# Fitting a nanobody to a sigma 54 modulation/S30EA-like protein

The target is a sigma 54 modulation/S30EA-like ribosomal protein from Actinomycetes, possibly a single domain of it.

Target sequence: MEAGDYARTKVEAVAKYAPADVHYARVRLATDGPRLVTVHASLDVNGKPVNAEAAAETYQEAVDLLHDRLQHRLVSMGR

Starting nanobody: QVQLQESGGGLVQPGGSLRLSCAASGGTLNVYAMSWVRQAPGEGREWVSSIFYDTGEKFYADSVKGRFTIARDNVKNTLYLLMDSLKSDDTAVYYCAKVFRIGRGLFEIHWGQGTQVTVSS

Folding the sequences together gives this model.
Amino acid sequence: MEAGDYARTKVEAVAKYAPADVHYARVRLATDGPRLVTVHASLDVNGKPVNAEAAAETYQEAVDLLHDRLQHRLVSMGR
Amino acid sequence: QVQLQESGGGLVQPGGSLRLSCAASGGTLNVYAMSWVRQAPGEGREWVSSIFYDTGEKFYADSVKGRFTIARDNVKNTLYLLMDSLKSDDTAVYYCAKVFRIGRGLFEIHWGQGTQVTVSS
């Protein structure tokens, strides 16, 4: 699975944790040199913005951490 | 307490030079890298340069190679970005970022407030 597809799949998977409809999700990837990957996601949960970012040595690690952070924020939002 | 404070931005003519500074307060424990990242109006953030603390290696985006130099002064705990041969495309807010290790291959990023660089003829 290519990096962009992996990121989109993992970010889309967090929608189930949202307390309301997710109207859009945007994922931005960057390599900050050979040893640093940064990912950022921006979600619209029924008009309310939810943002998260993560950084890691590899793309997969950064996206996995991003997923965990998004999940935590969405769960906290529903409380 | 201020963790990162950028300075040195301003208005400059094409072909000109600037030196950006990022005063870093706080400890250096678990610092993996420091980076410069820029954002032009209406665009996403673009990585510019990084210096890695474990090796001292320096890396640059293709758009700035040969024109920009990243350097650090460990005595002053200050990061610099020396910008030469500036072009209008370099106009942006420049942010300093400090990258901390929080696990095996996992990092946390702390951002400064940014300094404006405007290259205008």
């Amino acid at each position: 699975m290519e990096a962009g597809d992996y990121a989109r799949t993992k970010v889309e998977a967090v929608a189930k944790y949202a307390p309301a409809d997710v109207h859009y999700a945007r994922v931005r990837l960057a390599t900050d040199g050979p040893r640093l990957v940064t990912v950022h996601a921006s979600l619209d949960v029924n008009g309310k913005p939810v943002n998260a970012e993560a950084a890691a040595e590899t793309y997969q690690e950064a996206v996995d951490l991003l997923h965990d952070r998004l999940q935590h924020r969405l769960v906290s939002m529903g409380r | 307490q201020v963790q990162l404070q950028e300075s040195g931005g301003g208005l400059v003519q094409p072909g000109g030079s600037l030196r950006l500074s990022c005063a870093a307060s706080g400890g250096t424990l678990n610092v993996y890298a420091m980076s410069w990242v820029r954002q032009a109006p209406g665009e996403g953030r673009e990585w510019v340069s990084s210096i890695f603390y474990d090796t001292g290696e320096k890396f640059y985006a293709d758009s700035v190679k040969g024109r920009f130099t990243i350097a650090r002064d460990n005595v002053k705990n200050t990061l610099y970005l020396l910008m030469d041969s500036l072009k209008s495309d370099d106009t942006a807010v420049y942010y300093c970022a400090k990258v901390f290790r929080i696990g095996r291959g996992l990092f946390e990023i702390h951002w400064g407030q940014g300094t404006q660089v405007t290259v205008s003829s």

The site spans target strand and loop residues from Ala30 to Thr38, a second stretch from Ala55 to Glu57, and the helical residues Glu61, Leu65 and Arg69. The binder meets it with its framework and its three variable loops, CDR1, CDR2 and CDR3. Numbering is sequential along each chain and follows no antibody scheme.

All structures and outcomes here come from computation, not from measured affinities. Each mutant is made from the running best, initially the starting nanobody, and compared with it.

## The rim of the interface and the CDR3 face

Problem: What is the predicted verdict on Arg104→His?

Solution: Neutral. Arginine and histidine at this CDR3 position both only graze target Glu61. The arginine forms no salt bridge, so there is probably little to lose. The running best stays as it is.

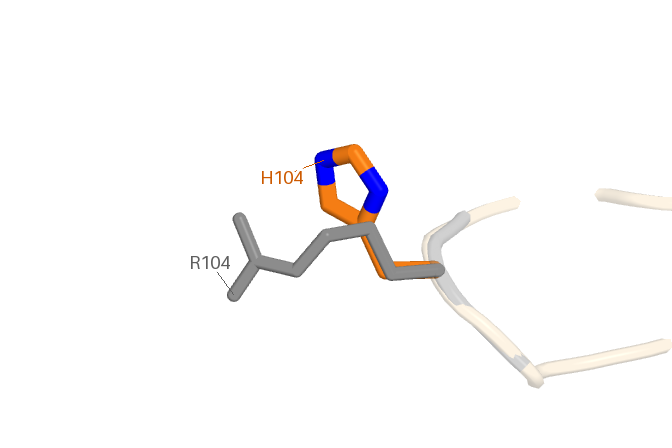
Arg104→His, with the old side chain gray and the new one orange; target residues, blue when present, are too distant to draw. Throughout, dashed lines are the polar contacts of just the one model drawn; the text follows the consensus of the predictions, so the two can differ.

Problem: If the binder carries Asn30→Gly, is its binding expected to get stronger?

Solution: No, it is expected to stay about the same. Neither residue at this CDR1 position makes lasting contact with the target, and the edit is not kept.

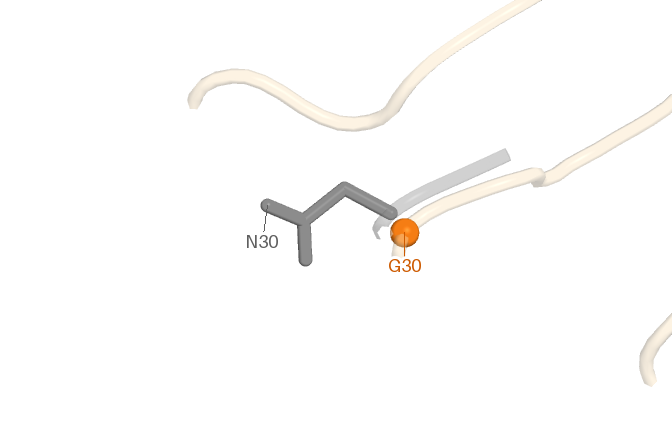
Asn30→Gly, with no target residue near enough to show.

Problem: Is predicted binding lower or higher after Ile109→Ala?

Solution: Lower. In CDR3, Ile109 rests against target Thr38 and Ala55. The mutant cannot be placed reliably, so its contacts are unknown, but alanine's single methyl group plausibly leaves that space underfilled.

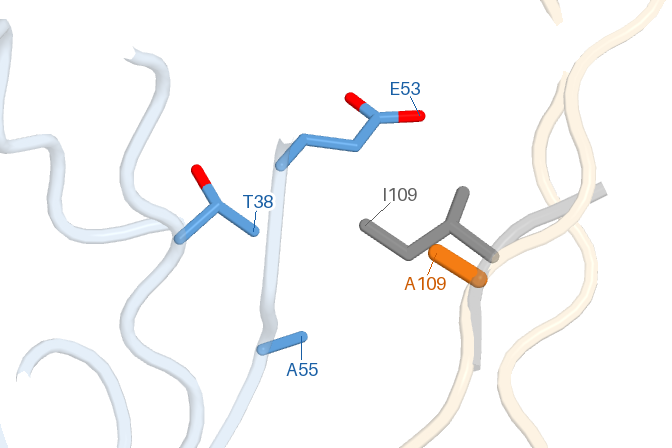
Ile109→Ala beside target Thr38, Glu53 and Ala55.

Problem: If you try Met34→Leu, what outcome do you anticipate?

Solution: A predicted improvement, and this mutant becomes the running best. Neither side chain at this CDR1 position steadily touches the target, and binder Tyr32 even loses its hydrogen bonds and packing with target Arg35. The contacts do not explain the gain. This position usually faces a nanobody's core, so an effect on loop shape is possible.

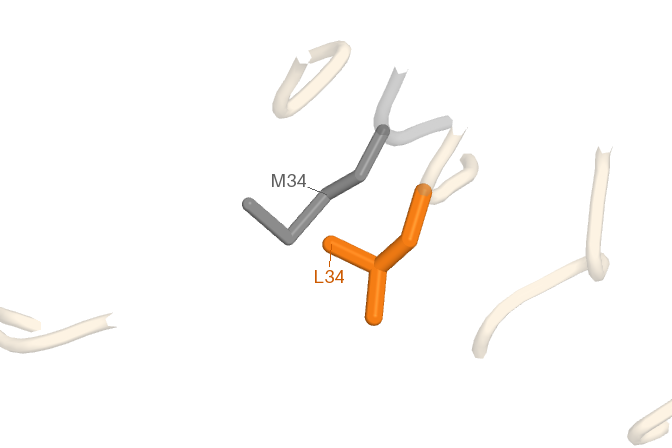
Met34→Leu, with no target residue within drawing range.

Problem: Could you tell me whether Leu106→Glu loses or gains predicted affinity?

Solution: It loses a great deal. Leu106 in CDR3 lightly brushes target Ala55, Ala56, Glu61 and Leu65, while the mutant has no dependable pose. A carboxylate probably suits neither the nonpolar neighbors nor the negative charge of Glu61.

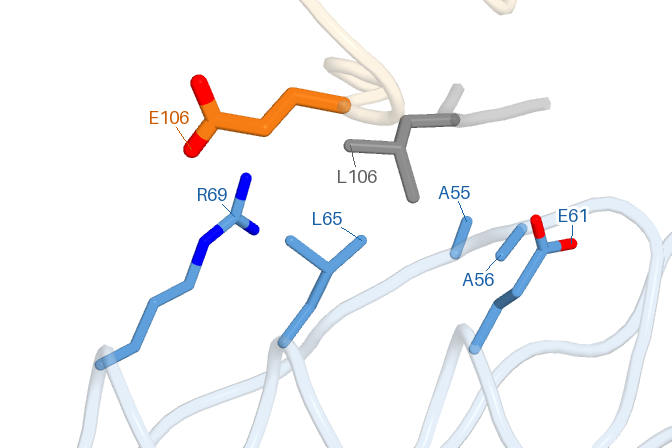
Leu106→Glu beside target Ala55, Ala56, Glu61, Leu65 and Arg69.

Problem: What is the computed verdict on Phe107→Val?

Solution: Strongly detrimental. Phe107 in CDR3 lies across target Leu36, Ala55, Ala56 and Glu57, and its backbone hydrogen-bonds to that of Ala55. The mutant's placement is uncertain, but valine is probably too small to replace the ring's broad surface.

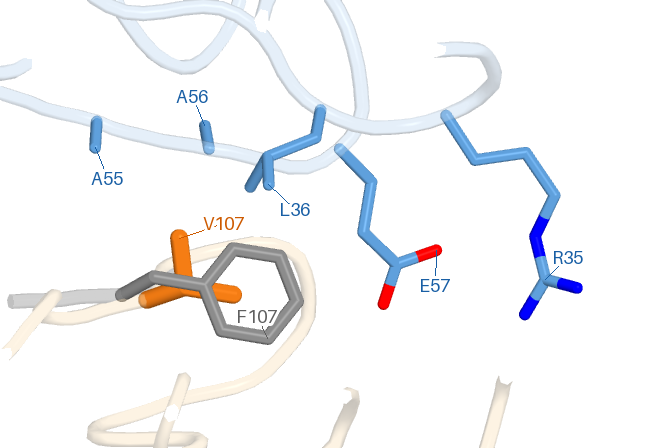
Phe107→Val beside target Arg35, Leu36, Ala55, Ala56 and Glu57.

## Around the target's Pro34 loop

Problem: If the binder carries Tyr32→Arg, does modelled binding get stronger?

Solution: Yes, and the edit joins Leu34 in the running best. Before the edit, Tyr32 in CDR1 only skims target Pro34. Arginine hydrogen-bonds to the backbone of target Pro34 and Arg35, and binder Phe52 gains packing against Pro34. A long side chain tipped with several hydrogen-bond donors seems well suited to this loop's carbonyl oxygens.

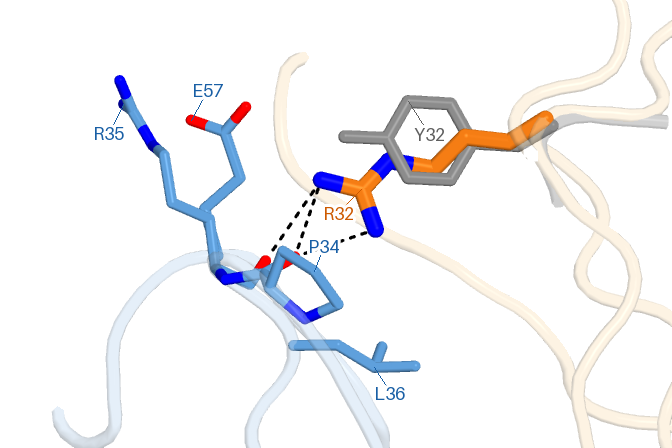
Tyr32→Arg beside target Pro34, Arg35, Leu36 and Glu57.

Problem: Is computed binding lower or higher after Ser50→Lys?

Solution: Lower. Ser50 in CDR2 hardly reaches target Gly33 and Pro34, whereas lysine presses on Gly33 and hydrogen-bonds to the backbone of target Asp32 and Pro34. Target Arg35 also gains packing from binder Phe52 and a salt bridge from binder Glu57. However, binder Arg32 loses its bond to Pro34 and sits near the like-charged Arg35, and binder Trp111 leaves target Asp32. These disturbances may outweigh the additions.

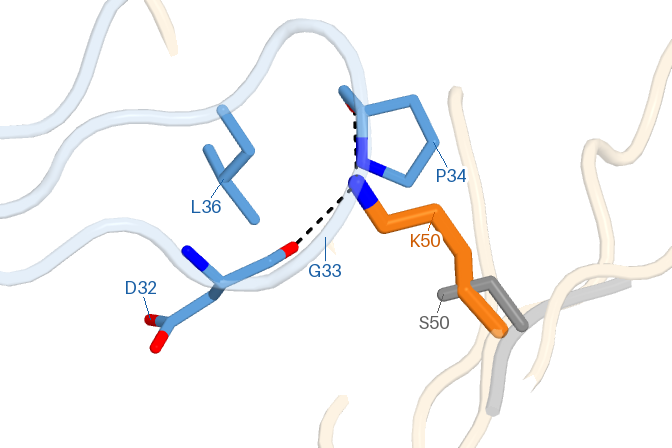
Ser50→Lys beside target Asp32, Gly33, Pro34 and Leu36.

## CDR3 along the strands and helix

Problem: If you try Phe107→Val with binder Arg32 now in place, what do you anticipate?

Solution: A large predicted decline. Valine keeps the backbone bond to target Ala55 and the packing with Leu36, Ala55 and Ala56, but loses the ring's contact with Glu57. Binder Arg32 gains a salt bridge to target Glu57 while nearing Arg35, and binder Leu106 meets target Glu61. The new contacts apparently cannot replace the ring.

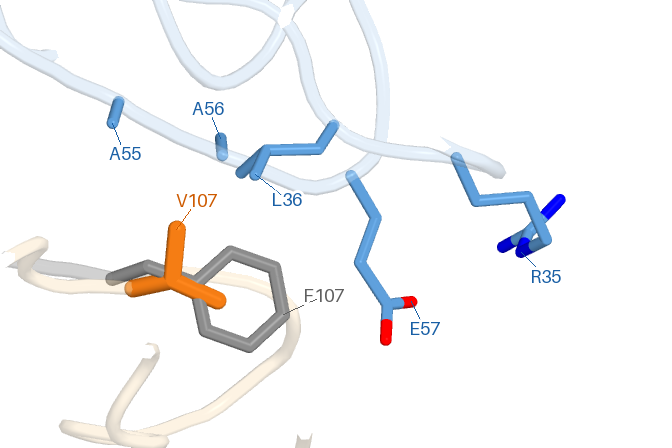
Phe107→Val among target Arg35, Leu36, Ala55, Ala56 and Glu57.

Problem: Does Glu108→Gln lose or gain predicted affinity relative to the running best?

Solution: Neither. This CDR3 residue's salt bridge with target Arg69 becomes a hydrogen bond, suggesting that a neutral polar partner serves about as well. The running best keeps glutamate.

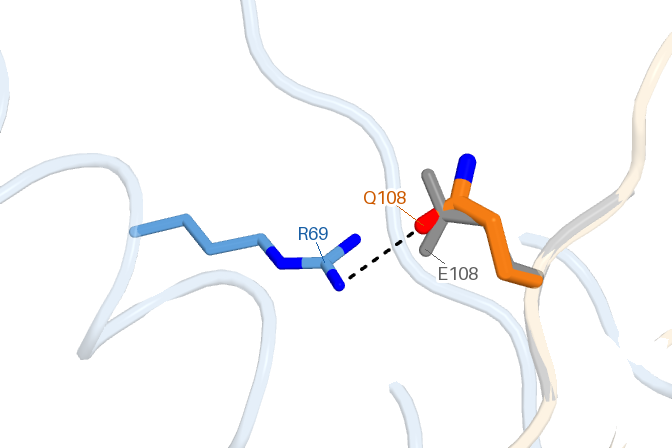
Glu108→Gln beside target Arg69.

Problem: What is the modelled verdict on Glu108→Asp?

Solution: Neutral. Aspartate is one carbon shorter, yet preserves the salt bridge with target Arg69, whose flexible side chain may absorb the difference. Glutamate again stays.

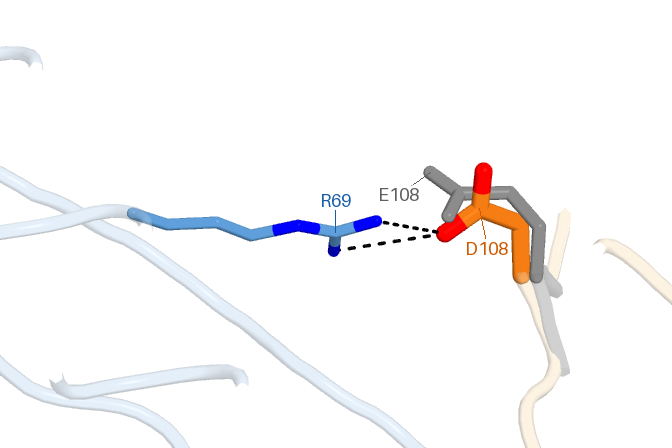
Glu108→Asp beside target Arg69.

Problem: If the binder carries Leu106→Val, is binding predicted to strengthen?

Solution: No, it is predicted to weaken. In the running best, Leu106 sits against target Leu65 on the helix. Valine only grazes Leu65, Ala55 and Ala56, and binder Arg32 comes close to target Arg35. Alongside the glutamate mutant, this suggests that the position needs both reach and nonpolar character.

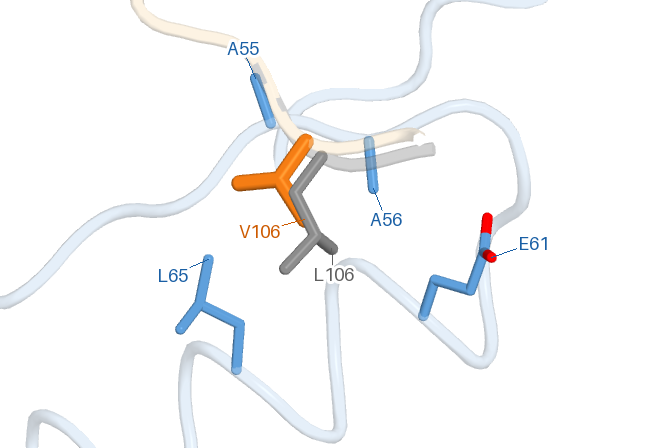
Leu106→Val beside target Ala55, Ala56, Glu61 and Leu65.

Problem: Is expected binding lower or higher after Ile109→Lys?

Solution: Much lower. Isoleucine's packing, now against target Leu36 and Ala55, gives way to a salt bridge with target Asp32 and a hydrogen bond to Thr38. Binder Ser50 and Phe52 gain contacts, but binder Arg45 loses its own bridge to Asp32, and target Pro34 loses its bond with binder Arg32 and its packing with Trp47. Lysine appears to give up nonpolar packing only to compete for a charge that is already paired.

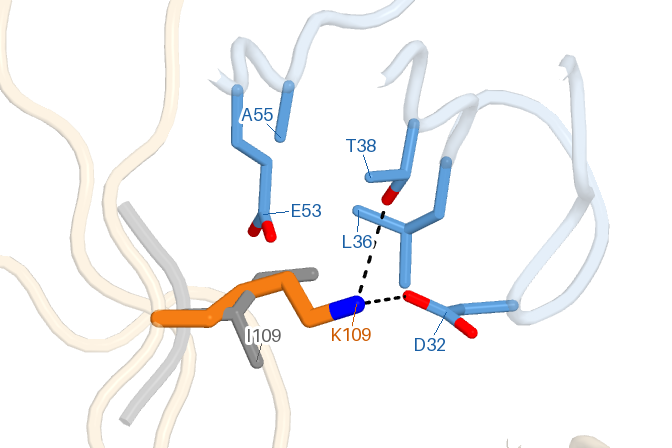
Ile109→Lys beside target Asp32, Leu36, Thr38, Glu53 and Ala55.

Problem: If you try Ile109→Phe, what outcome do you anticipate?

Solution: A steep predicted decline. The ring lies against target Thr38, Glu53, Ala54 and Ala55, without isoleucine's packing on Leu36, and the binder shifts. Its framework gains contacts with target Arg28 and His40, while binder Arg45 parts from target Asp32 and binder Trp47 from target Gly33 and Pro34. The ring seems too bulky for the original fit.

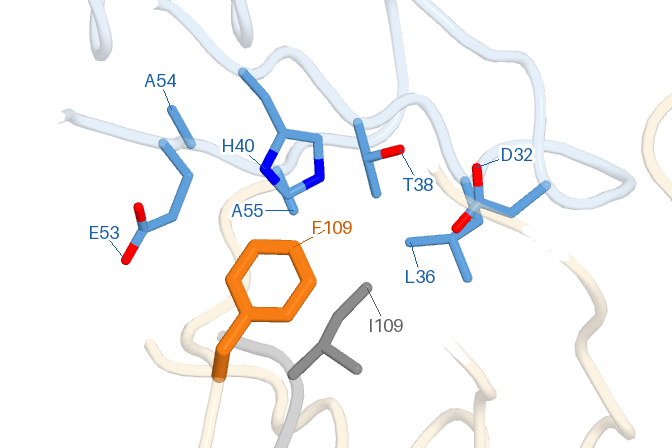
Ile109→Phe beside target Asp32, Leu36, Thr38, His40 and Glu53 to Ala55.

## Near the target's Arg35 and Glu57

Problem: Could you say whether Arg32→Ile loses or gains computed affinity?

Solution: It loses heavily. Isoleucine's side chain cannot donate arginine's hydrogen bonds to target Pro34 and Arg35, and it finds no stable contact. Other contacts rearrange: binder Asp54 gains a bridge to target Arg35, for example, while binder Arg45 and Ile109 lose their respective holds on target Asp32 and Leu36. Arg32 may therefore help seat the wider interface.

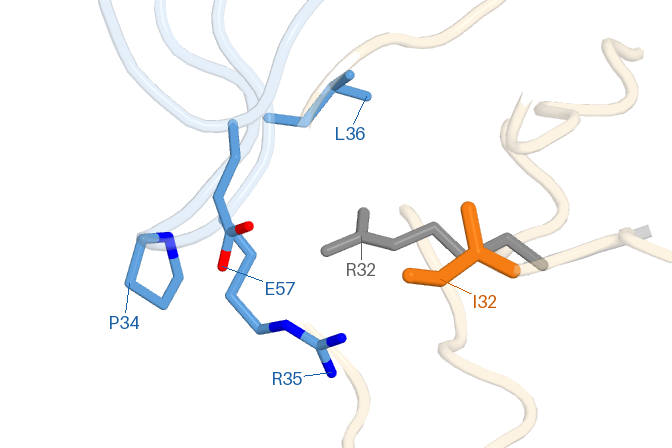
Arg32→Ile beside target Pro34, Arg35, Leu36 and Glu57.

Problem: What is the predicted verdict on Gly105→Leu?

Solution: Detrimental. This CDR3 position keeps its backbone hydrogen bond with target Glu57 and adds packing against Glu57 and Glu61, while binder Arg32 nears target Arg35. The contacts give no clear explanation. Glycine may permit a loop shape that a side chain strains.

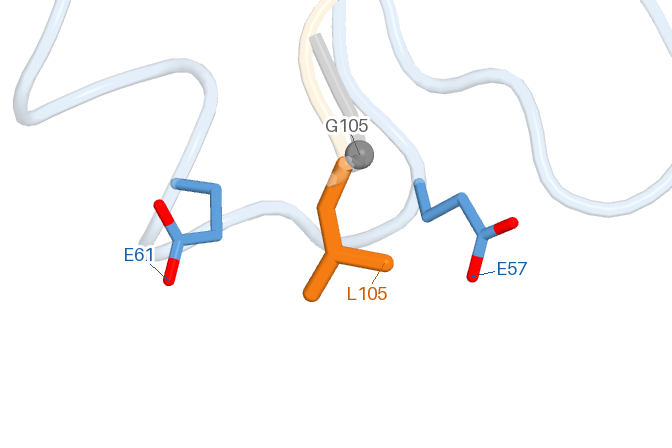
Gly105→Leu beside target Glu57 and Glu61.

Problem: If the binder carries Phe100→Val, does predicted binding get stronger?

Solution: No, it stays about the same, and the edit is not kept. Neither residue at this CDR3 position steadily engages the target. Binder Arg32 approaches target Arg35 here too, so that pairing of like charges alone is unlikely to explain the declines in other mutants.

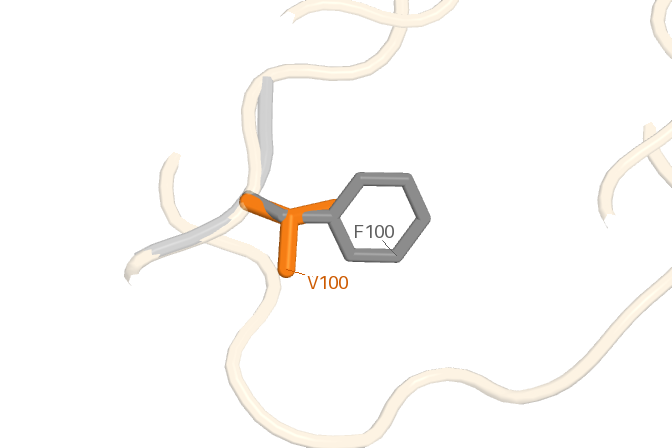
Phe100→Val, with no target residue close enough to appear.

Problem: Is modelled binding lower or higher after Arg32→Lys?

Solution: Lower. Lysine keeps the positive charge but merely brushes target Pro34 and Arg35, without the backbone hydrogen bonds. Arginine's advantage probably lies in its reach and its arrangement of donors more than in charge.

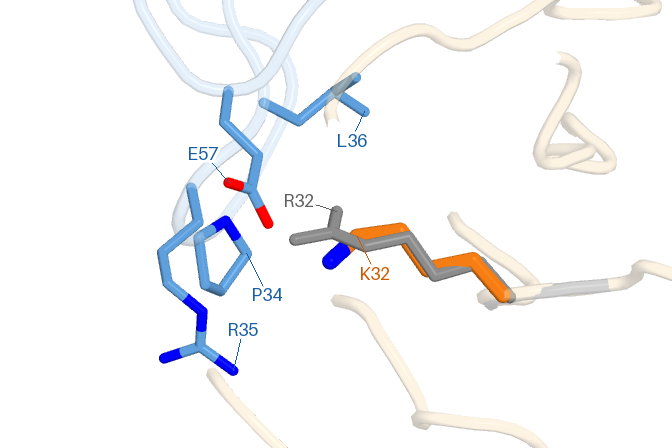
Arg32→Lys beside target Pro34, Arg35, Leu36 and Glu57.

Problem: If you try Gly105→Tyr, what do you anticipate?

Solution: A predicted decline. Like leucine, tyrosine retains the backbone bond to target Glu57 and adds packing with Glu57 and Glu61. Both bulky residues fare worse despite the extra contact, which supports the inference that glycine's small size or flexibility matters.

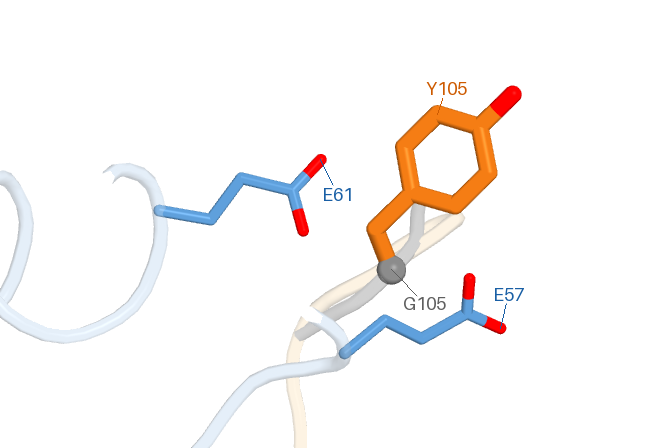
Gly105→Tyr beside target Glu57 and Glu61.

## The whole interface

The overall best carries Met34→Leu and Tyr32→Arg. Its predicted binding is far better than the starting nanobody's, and its interface is modelled with moderate confidence.

Final nanobody: QVQLQESGGGLVQPGGSLRLSCAASGGTLNVRALSWVRQAPGEGREWVSSIFYDTGEKFYADSVKGRFTIARDNVKNTLYLLMDSLKSDDTAVYYCAKVFRIGRGLFEIHWGQGTQVTVSS

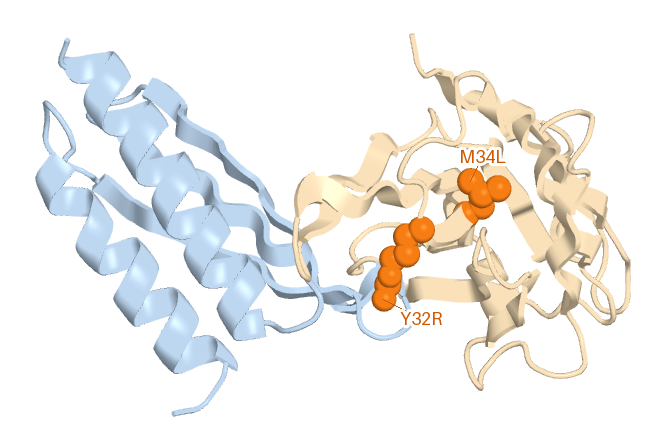
The final complex, with the target pale blue, the binder pale orange and the changed side chains, Arg32 and Leu34, as orange spheres.

The predictions favor a closely fitted, nonpolar CDR3 face. That means the aromatic Phe107 across target Leu36 and Ala55 to Glu57, the medium-sized Ile109 against target Leu36 and Ala55, and Leu106 reaching target Leu65. Binder Gly105 and Phe107 add backbone hydrogen bonds. Binder position 108 accepts glutamate, aspartate or glutamine opposite target Arg69, and the edits tried at binder positions 30, 100 and 104 matter little.

In CDR1, they favor Arg32 for bonding to the backbone of the target's Pro34 loop, and Leu34 for reasons the contacts leave open. Binder Trp47, Phe52 and Phe59 surround target Pro34, and binder Arg45 pairs with target Asp32, although no edit tests these residues directly.

The predictions argue against bulk at binder position 105, a shorter or acidic residue at 106, losing the ring at 107, and a tiny, charged or aromatic residue at 109. They also disfavor replacing Arg32, even with lysine, and placing lysine at position 50, where new contacts come at the cost of existing ones.